The target, a bacterial Rieske domain-containing protein: MWLKAIPTELSENEFRTVELNGQRVLIGRASKGYFAVLDVCSHQKLPLSDADGLPGRIHRDLLECPHHGAKFDPYTGQAKGLPAVRPIKALKVKEEDGFVWVCVEE

The starting design, a helical minibinder of 85 residues: GLEEQLELVMDDIEELARELLEENGLGESEARPFMDFVRKSRRFQDFMRSLEEYIRNGGSEAEYEKLVENLVSILEENLEEFKRQ

Folding the sequences together gives this model.
Amino acid sequence: MWLKAIPTELSENEFRTVELNGQRVLIGRASKGYFAVLDVCSHQKLPLSDADGLPGRIHRDLLECPHHGAKFDPYTGQAKGLPAVRPIKALKVKEEDGFVWVCVEE
Amino acid sequence: GLEEQLELVMDDIEELARELLEENGLGESEARPFMDFVRKSRRFQDFMRSLEEYIRNGGSEAEYEKLVENLVSILEENLEEFKRQ
């Protein structure tokens, strides 16, 4: 189902977390536009957004996990750097009426 | 260090294998036997050597992507052979 998430106000390499349908979602913007992923690193099921005050990072169009430095393509979820071999969950996004919308599972 | 990175990657590989088994109607009881089967495979042993070199020397995201694609291929091939056992 499509849910209205945030206004289209993020700068490039900026992200924000929101709760959508009981799931914590990381919404960010990189060179190809907005993306959304479940805020769970595949490696240890810890938040991608924060590790004890150390924030996650968008750098060179990759989402970097703050826990062990795993890297992911935020548009596909594919693992791009050690130590992850499993993907994260990328969600569909669209921009409509000044908002970022995210498609979440019911 | 090398040993820590290998341990972290191996943990994730084992979890990937469990997911693959589940997708094929197999369960936790097959996890250890399957991984024992995989570890004897020449392709997996070669992959582990390549992974060690990558960790030791560094490499690009594109090179890592190929390692992961190769790993998935190795696991899928071994699962098909494992199922015929």
């Amino acid at each position: 189902m499509w849910l209205k998430a945030i206004p289209t106000e993020l700068s490039e390499n900026e992200f924000r977390t929101v709760e959508l349908n009981g799931q914590r979602v990381l919404i960010g913007r990189a060179s190809k536009g907005y993306f959304a992923v479940l805020d769970v690193c595949s490696h240890q099921k810890l938040p991608l957004s924060d590790a004890d005050g150390l924030p996650g990072r968008i750098h060179r169009d990759l989402l970097e996990c703050p826990h062990h430095g795993a890297k992911f393509d935020p548009y596909t979820g594919q693992a791009k750097g050690l130590p992850a071999v499993r993907p994260i969950k990328a969600l569909k996004v669209k921009e409509e009426d000044g908002f970022v919308w995210v498609c979440v599972e019911e | 260090g090398l040993e820590e990175q290998l341990e972290l990657v191996m943990d994730d590989i084992e979890e990937l294998a469990r997911e693959l088994l589940e997708e094929n109607g197999l369960g936790e009881s097959e996890a250890r036997p399957f991984m024992d089967f995989v570890r004897k495979s020449r392709r997996f042993q070669d992959f582990m050597r390549s992974l060690e070199e990558y960790i030791r020397n560094g490499g690009s995201e594109a090179e890592y992507e190929k390692l992961v694609e190769n790993l998935v291929s190795i696991l899928e091939e071994n699962l098909e052979e494992f199922k015929r056992q």

The site consists mostly of target loops, covering Ser42 to Gln44, His68 and the stretch from Gln78 to Pro87, with Leu62 on a strand. All structures and binding outcomes here are computer predictions, not measurements. Each variant makes replacements in the binder and is compared with the current lead, initially the starting design.

What happens with alanine in place of Leu16, which lies against target Arg86 from helix 1? Computed binding is about the same, and the lead is kept. Alanine still reaches Arg86, so the rest of the leucine appears dispensable.

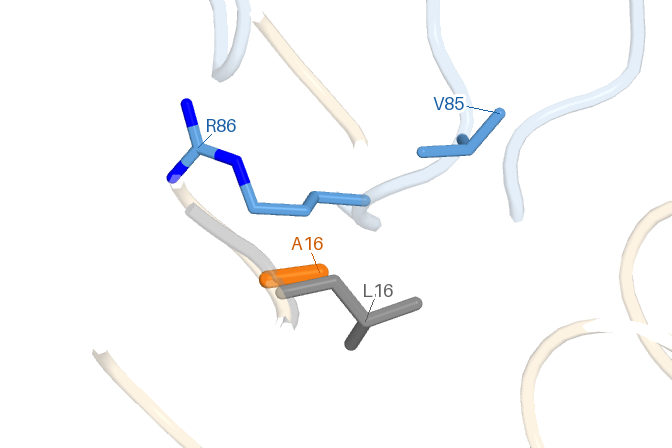
Alanine (orange) in place of Leu16 (gray), with target Val85 and Arg86 in blue. Dashes in these pictures mark polar contacts in a single prediction; the discussion ignores those that don't recur across predictions.

How does the binder fare with glutamate in place of Leu71, a helix 4 contact for target Val85? It scores far below the lead, with no reliable binding arrangement. A charge probably sits poorly against the nonpolar valine.

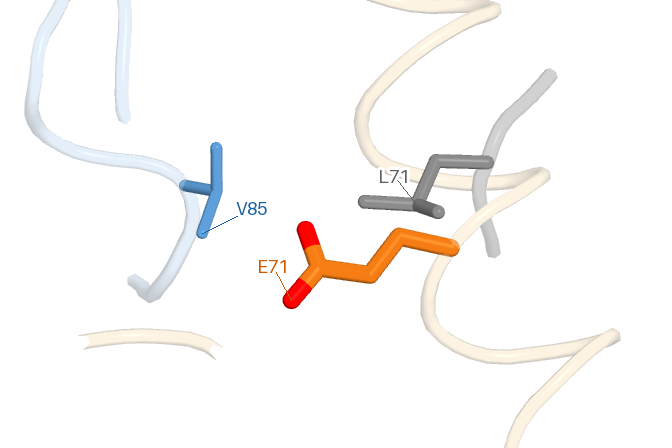
Glutamate in place of Leu71, beside target Val85.

What about glutamate in place of Asp12, glutamine in place of Glu61 and asparagine in place of Tyr64? On the target, Asp12 touches His43, hydrogen-bonds to the Val85 and Arg86 backbone, and forms a salt bridge with Arg86. Glu61 meets target Leu62, while Tyr64 lies along Lys80 to Leu82 and hydrogen-bonds to the Ala84 backbone. Computed binding goes down sharply, and the binder's placement becomes uncertain. Losing the aromatic ring may matter, but no replacement is isolated.

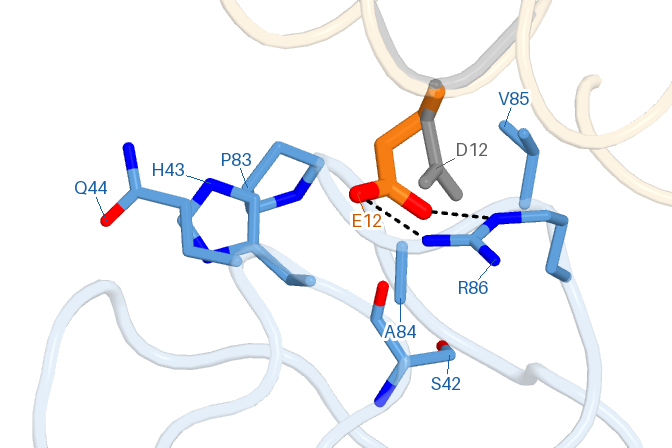
Glutamate in place of Asp12, near target His43, Val85 and Arg86.

What follows from phenylalanine in place of both Ile55 and Val68, with glutamine in place of Tyr64? Ile55, on helix 3, touches target Leu82, as does Tyr64, and Val68 touches target Val85. The variant scores far below the lead and has no dependable pose. The new rings could crowd the loop, or the tyrosine could be missed.

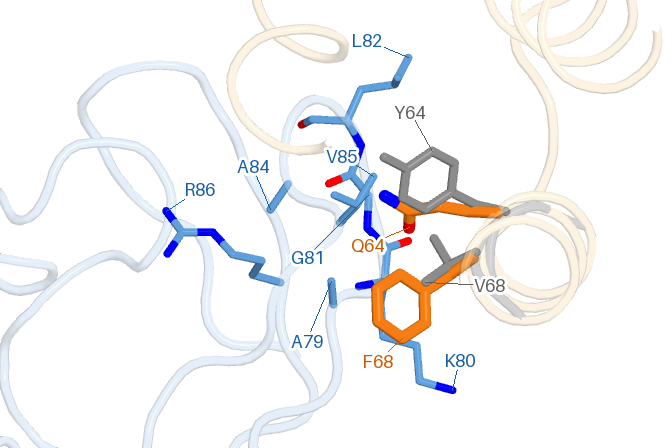
Glutamine in place of Tyr64 and phenylalanine in place of Val68, overlaid on the lead's pose near target Lys80, Leu82 and Val85.

How does helix 1 take isoleucine in place of Leu8, aspartate in place of Glu15 and valine in place of Leu16? Leu8 rests against target His43, His68 and Pro83, and the other two against Arg86. The set is predicted to diminish binding greatly, leaving no trustworthy complex. All three new residues generally favor helices less, which may contribute.

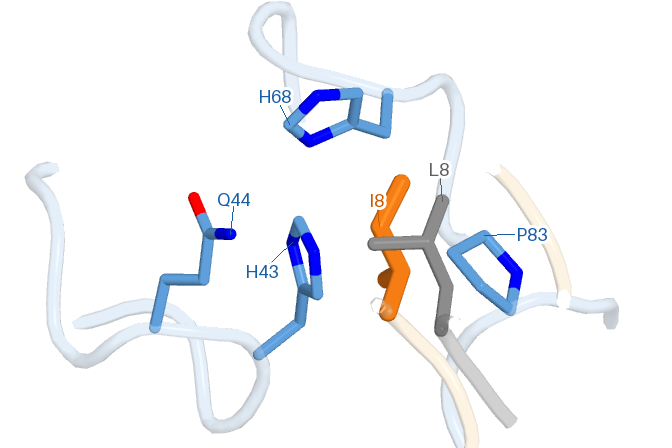
Isoleucine in place of Leu8, with target His43, His68 and Pro83.

What comes of tyrosine in place of Leu8, serine in place of Glu19 and leucine in place of Ile55? The originals respectively touch the target's His43, His68 and Pro83, pair with Arg86, and contact Leu82. The variant is far inferior by the score and cannot be placed with confidence. Crowding at position 8 and a lost salt bridge are both plausible causes.

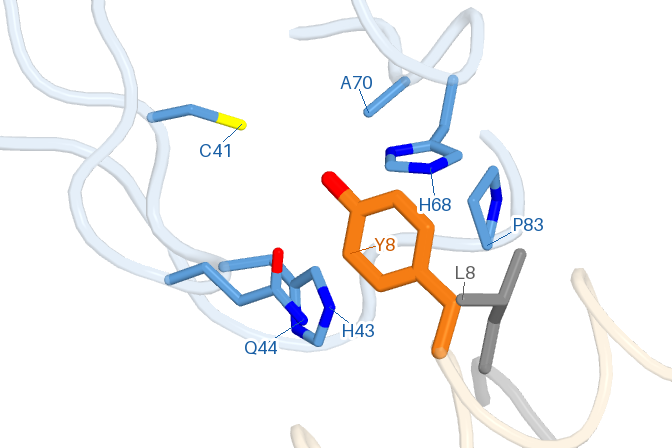
Tyrosine in place of Leu8, near target His43, His68 and Pro83.

What about isoleucine in place of Leu6, alanine in place of Leu8 and tyrosine in place of Leu16? Leu6 has no consistent target contact, Leu8 meets the histidines and Pro83, and Leu16 meets Arg86. Computed binding goes down. Ala8 keeps target Pro83 but loses both histidines, Tyr16 still touches Arg86, and binder Tyr64 stops packing against Ala84. The shorter side chain at position 8 is a likely, unproven contributor.

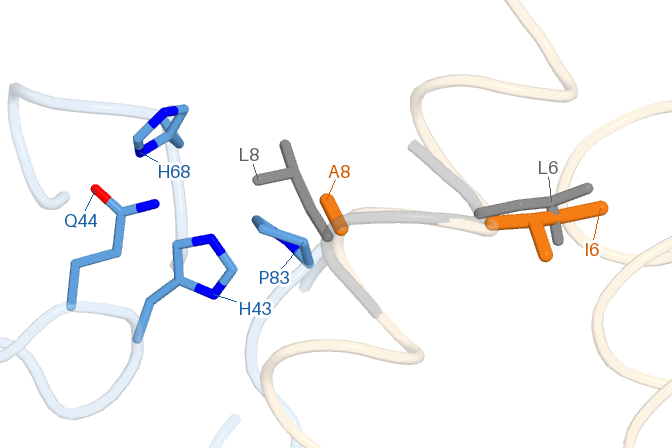
Alanine in place of Leu8 and isoleucine in place of Leu6, with target His43, His68 and Pro83.

What does asparagine in place of Asp12 do, where the aspartate engages the target backbone and Arg86? It scores far below the lead, and no credible pose emerges. Asparagine is similar in size but neutral, which suggests that the negative charge matters.

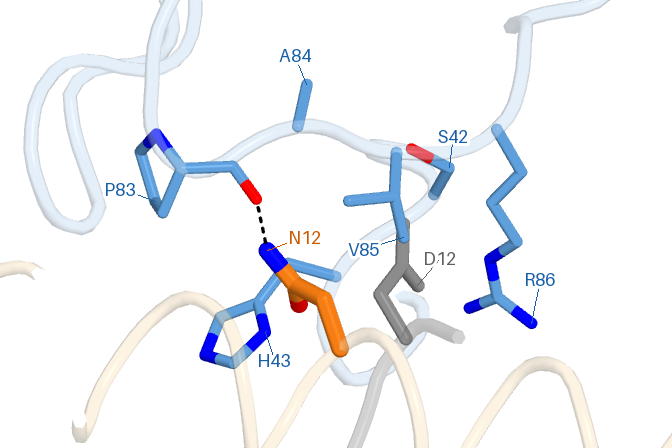
Asparagine in place of Asp12, beside target Val85 and Arg86.

How does asparagine in place of Tyr54, a helix 3 contact for target Leu82, compare? It is predicted to diminish binding. Asn54 makes no lasting contact, probably being too short and polar to cover the leucine.

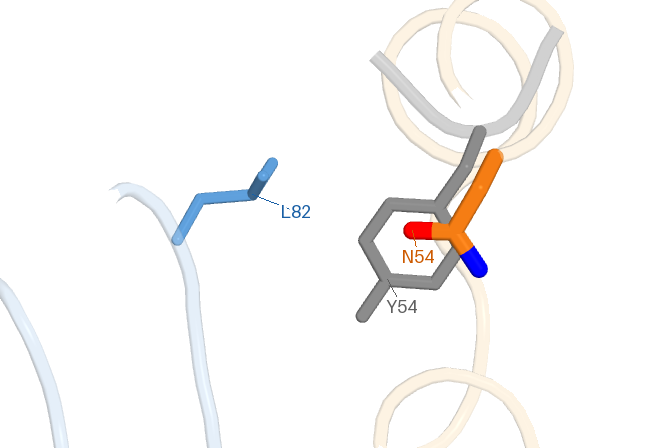
Asparagine in place of Tyr54, with target Leu82.

What happens with tyrosine in place of Glu69, which only grazes target Gln78 from helix 4? The variant scores about level with the lead and is not adopted. Tyr69 finds no stable partner, so this position seems peripheral.

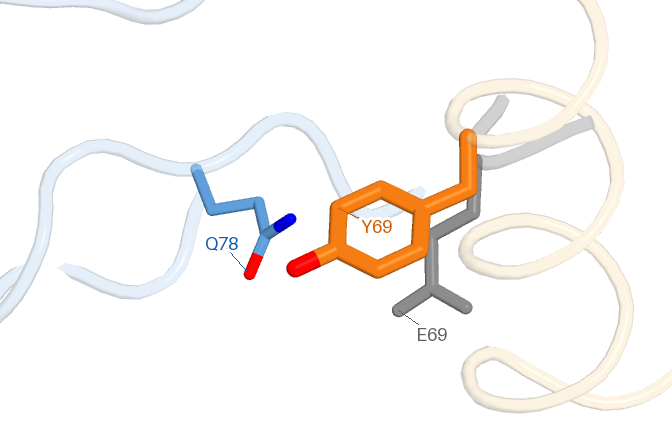
Tyrosine in place of Glu69, with target Gln78.

What results from glutamate in place of Asp12, alanine in place of Leu16 and aspartate in place of Glu65? The first two originals contact target Arg86, while Glu65, on helix 4, hydrogen-bonds to target Gln78 and pairs with Lys80. Computed binding goes down steeply, with no reliable placement. Ala16 was tolerated alone, pointing to the other replacements or to the combination.

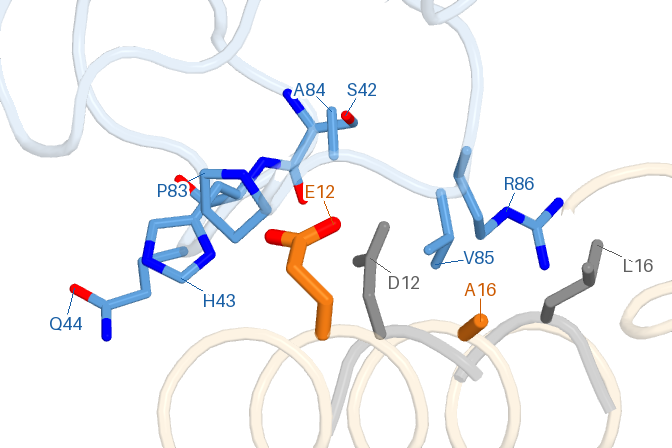
Glutamate in place of Asp12 and alanine in place of Leu16, near target Val85 and Arg86.

And aspartate in place of Glu65 alone, at that contact with target Gln78 and Lys80? Computed binding is little changed, so the starting design remains the lead. Asp65 keeps the Lys80 salt bridge but loses Gln78, and packing lapses between binder Ile13, Glu61 and Tyr64 and target Val85, Leu62 and Ala84, respectively. Keeping the charge may be enough here.

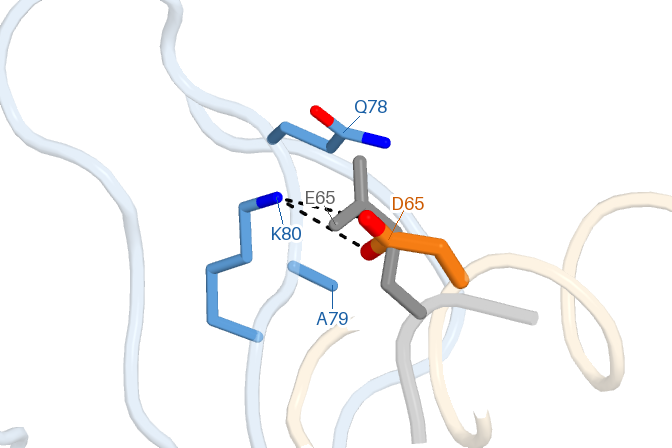
Aspartate in place of Glu65, with target Gln78 and Lys80.

What does tyrosine in place of Val72 do, at a helix 4 position without regular target contact? It is predicted to boost binding and becomes the current lead. Tyr72 hydrogen-bonds to the backbone of target Val85, apparently spanning a gap that valine cannot. Binder Val9 and Leu51 now meet target Leu82, and Glu19 packs against Arg86, while the same Ile13, Glu61 and Tyr64 packing contacts drop away. A small resettling may therefore contribute too.

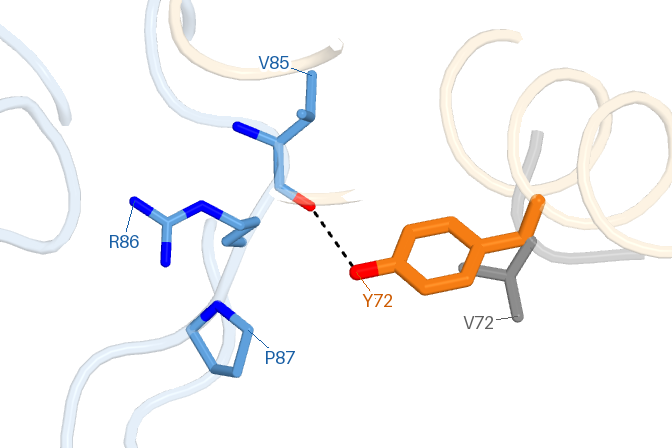
Tyrosine in place of Val72, near target Val85, Arg86 and Pro87.

What about methionine in place of Gln5, glutamine in place of Glu61 and aspartate in place of Glu65? In the current lead, Gln5 on helix 1 just brushes target Pro83, and both glutamates form salt bridges with target Lys80. This variant scores above the lead, and all three replacements are carried forward. Met5 lies against target Leu82 and Pro83, Gln61 touches Lys80 and hydrogen-bonds to its backbone, and Asp65 keeps the salt bridge. Binder Tyr64 gains a hydrogen bond to the Gly81 backbone. Both nonpolar coverage and backbone bonding could help, but their shares are unknown.

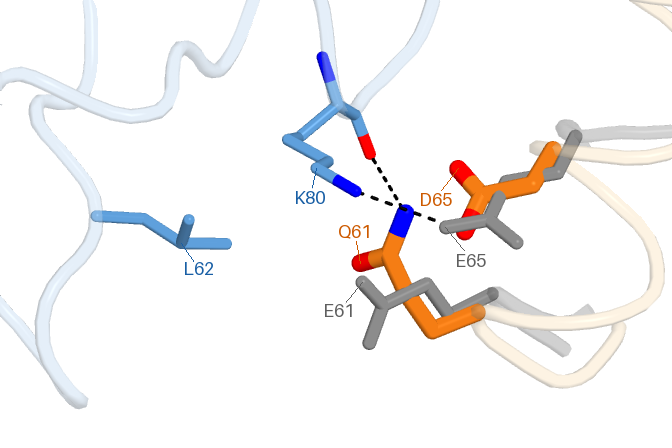
Glutamine in place of Glu61 and aspartate in place of Glu65, with target Leu62 and Lys80.

How does this lead respond to threonine in place of Asp12, which bonds to the target's Val85 and Arg86 backbone and pairs with Arg86? Computed binding goes down sharply. Thr12 touches both residues but makes neither the hydrogen bonds nor the salt bridge, the likely cause of the drop. Binder Asp65 also loses its bridge to Lys80, though Val68 gains contact with Val85.

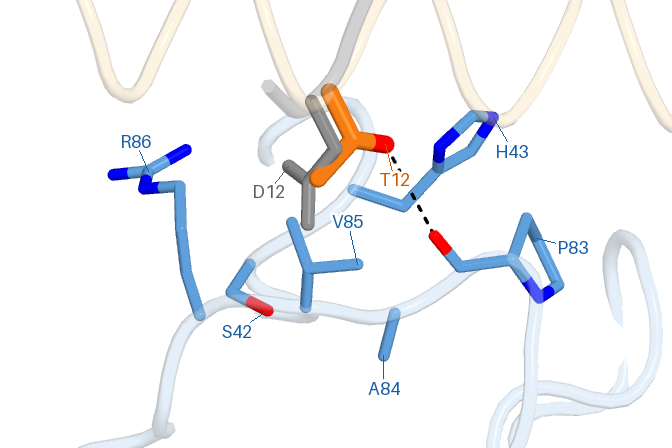
Threonine in place of Asp12, beside target Val85 and Arg86.

And glutamate in place of Asp12, facing those same target partners? It scores about the same, and the lead keeps aspartate. Glu12 preserves the hydrogen bonds and salt bridge and also touches target His43 and Ala84, suggesting that either carboxylate can serve here. The earlier variants with Glu12 had a different lead and additional replacements, so this tolerance may depend on context.

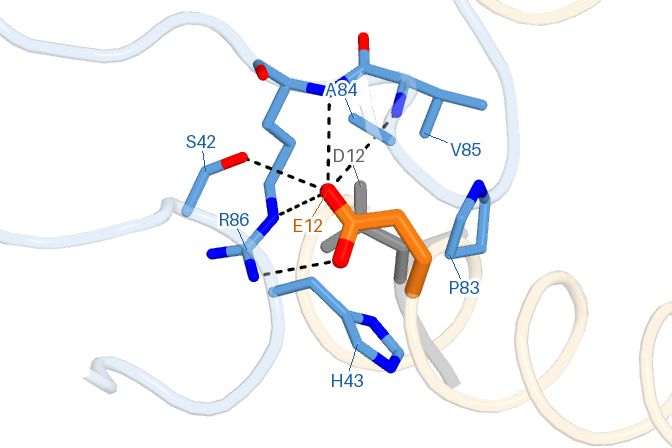
Glutamate in place of Asp12, with target His43, Ala84, Val85 and Arg86.

The best design overall carries Met5, Gln61, Asp65 and Tyr72. It scores far above the start, and its interface is predicted with confidence.

Its sequence: GLEEMLELVMDDIEELARELLEENGLGESEARPFMDFVRKSRRFQDFMRSLEEYIRNGGSQAEYDKLVENLYSILEENLEEFKRQ

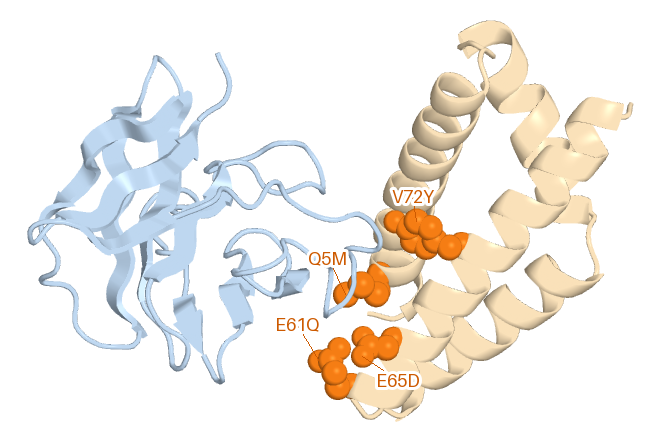
The final complex, with the target pale blue, the binder pale orange and side chains that differ from the start as orange spheres.

Against this target, the predictions favor a carboxylate at binder position 12, able to bond to the backbone of target Val85 and Arg86 and pair with the arginine. They also favor hydrogen bonds to the same loop's backbone from binder Tyr72 and, less certainly, Tyr64 and Gln61. Either acidic residue at position 65 can face target Lys80.

Around these polar contacts, the favored binder covers the target's nonpolar side chains: Leu71 on Val85, Leu8 on Pro83, Leu51, Tyr54 and Ile55 on Leu82, and Met5 and Val9 across both Leu82 and Pro83. The predictions argue against neutral residues at 12, a negative charge at 71 and a small polar residue at 54. Replacing Leu8 or Tyr64 also looks risky, though that evidence comes only from combined replacements.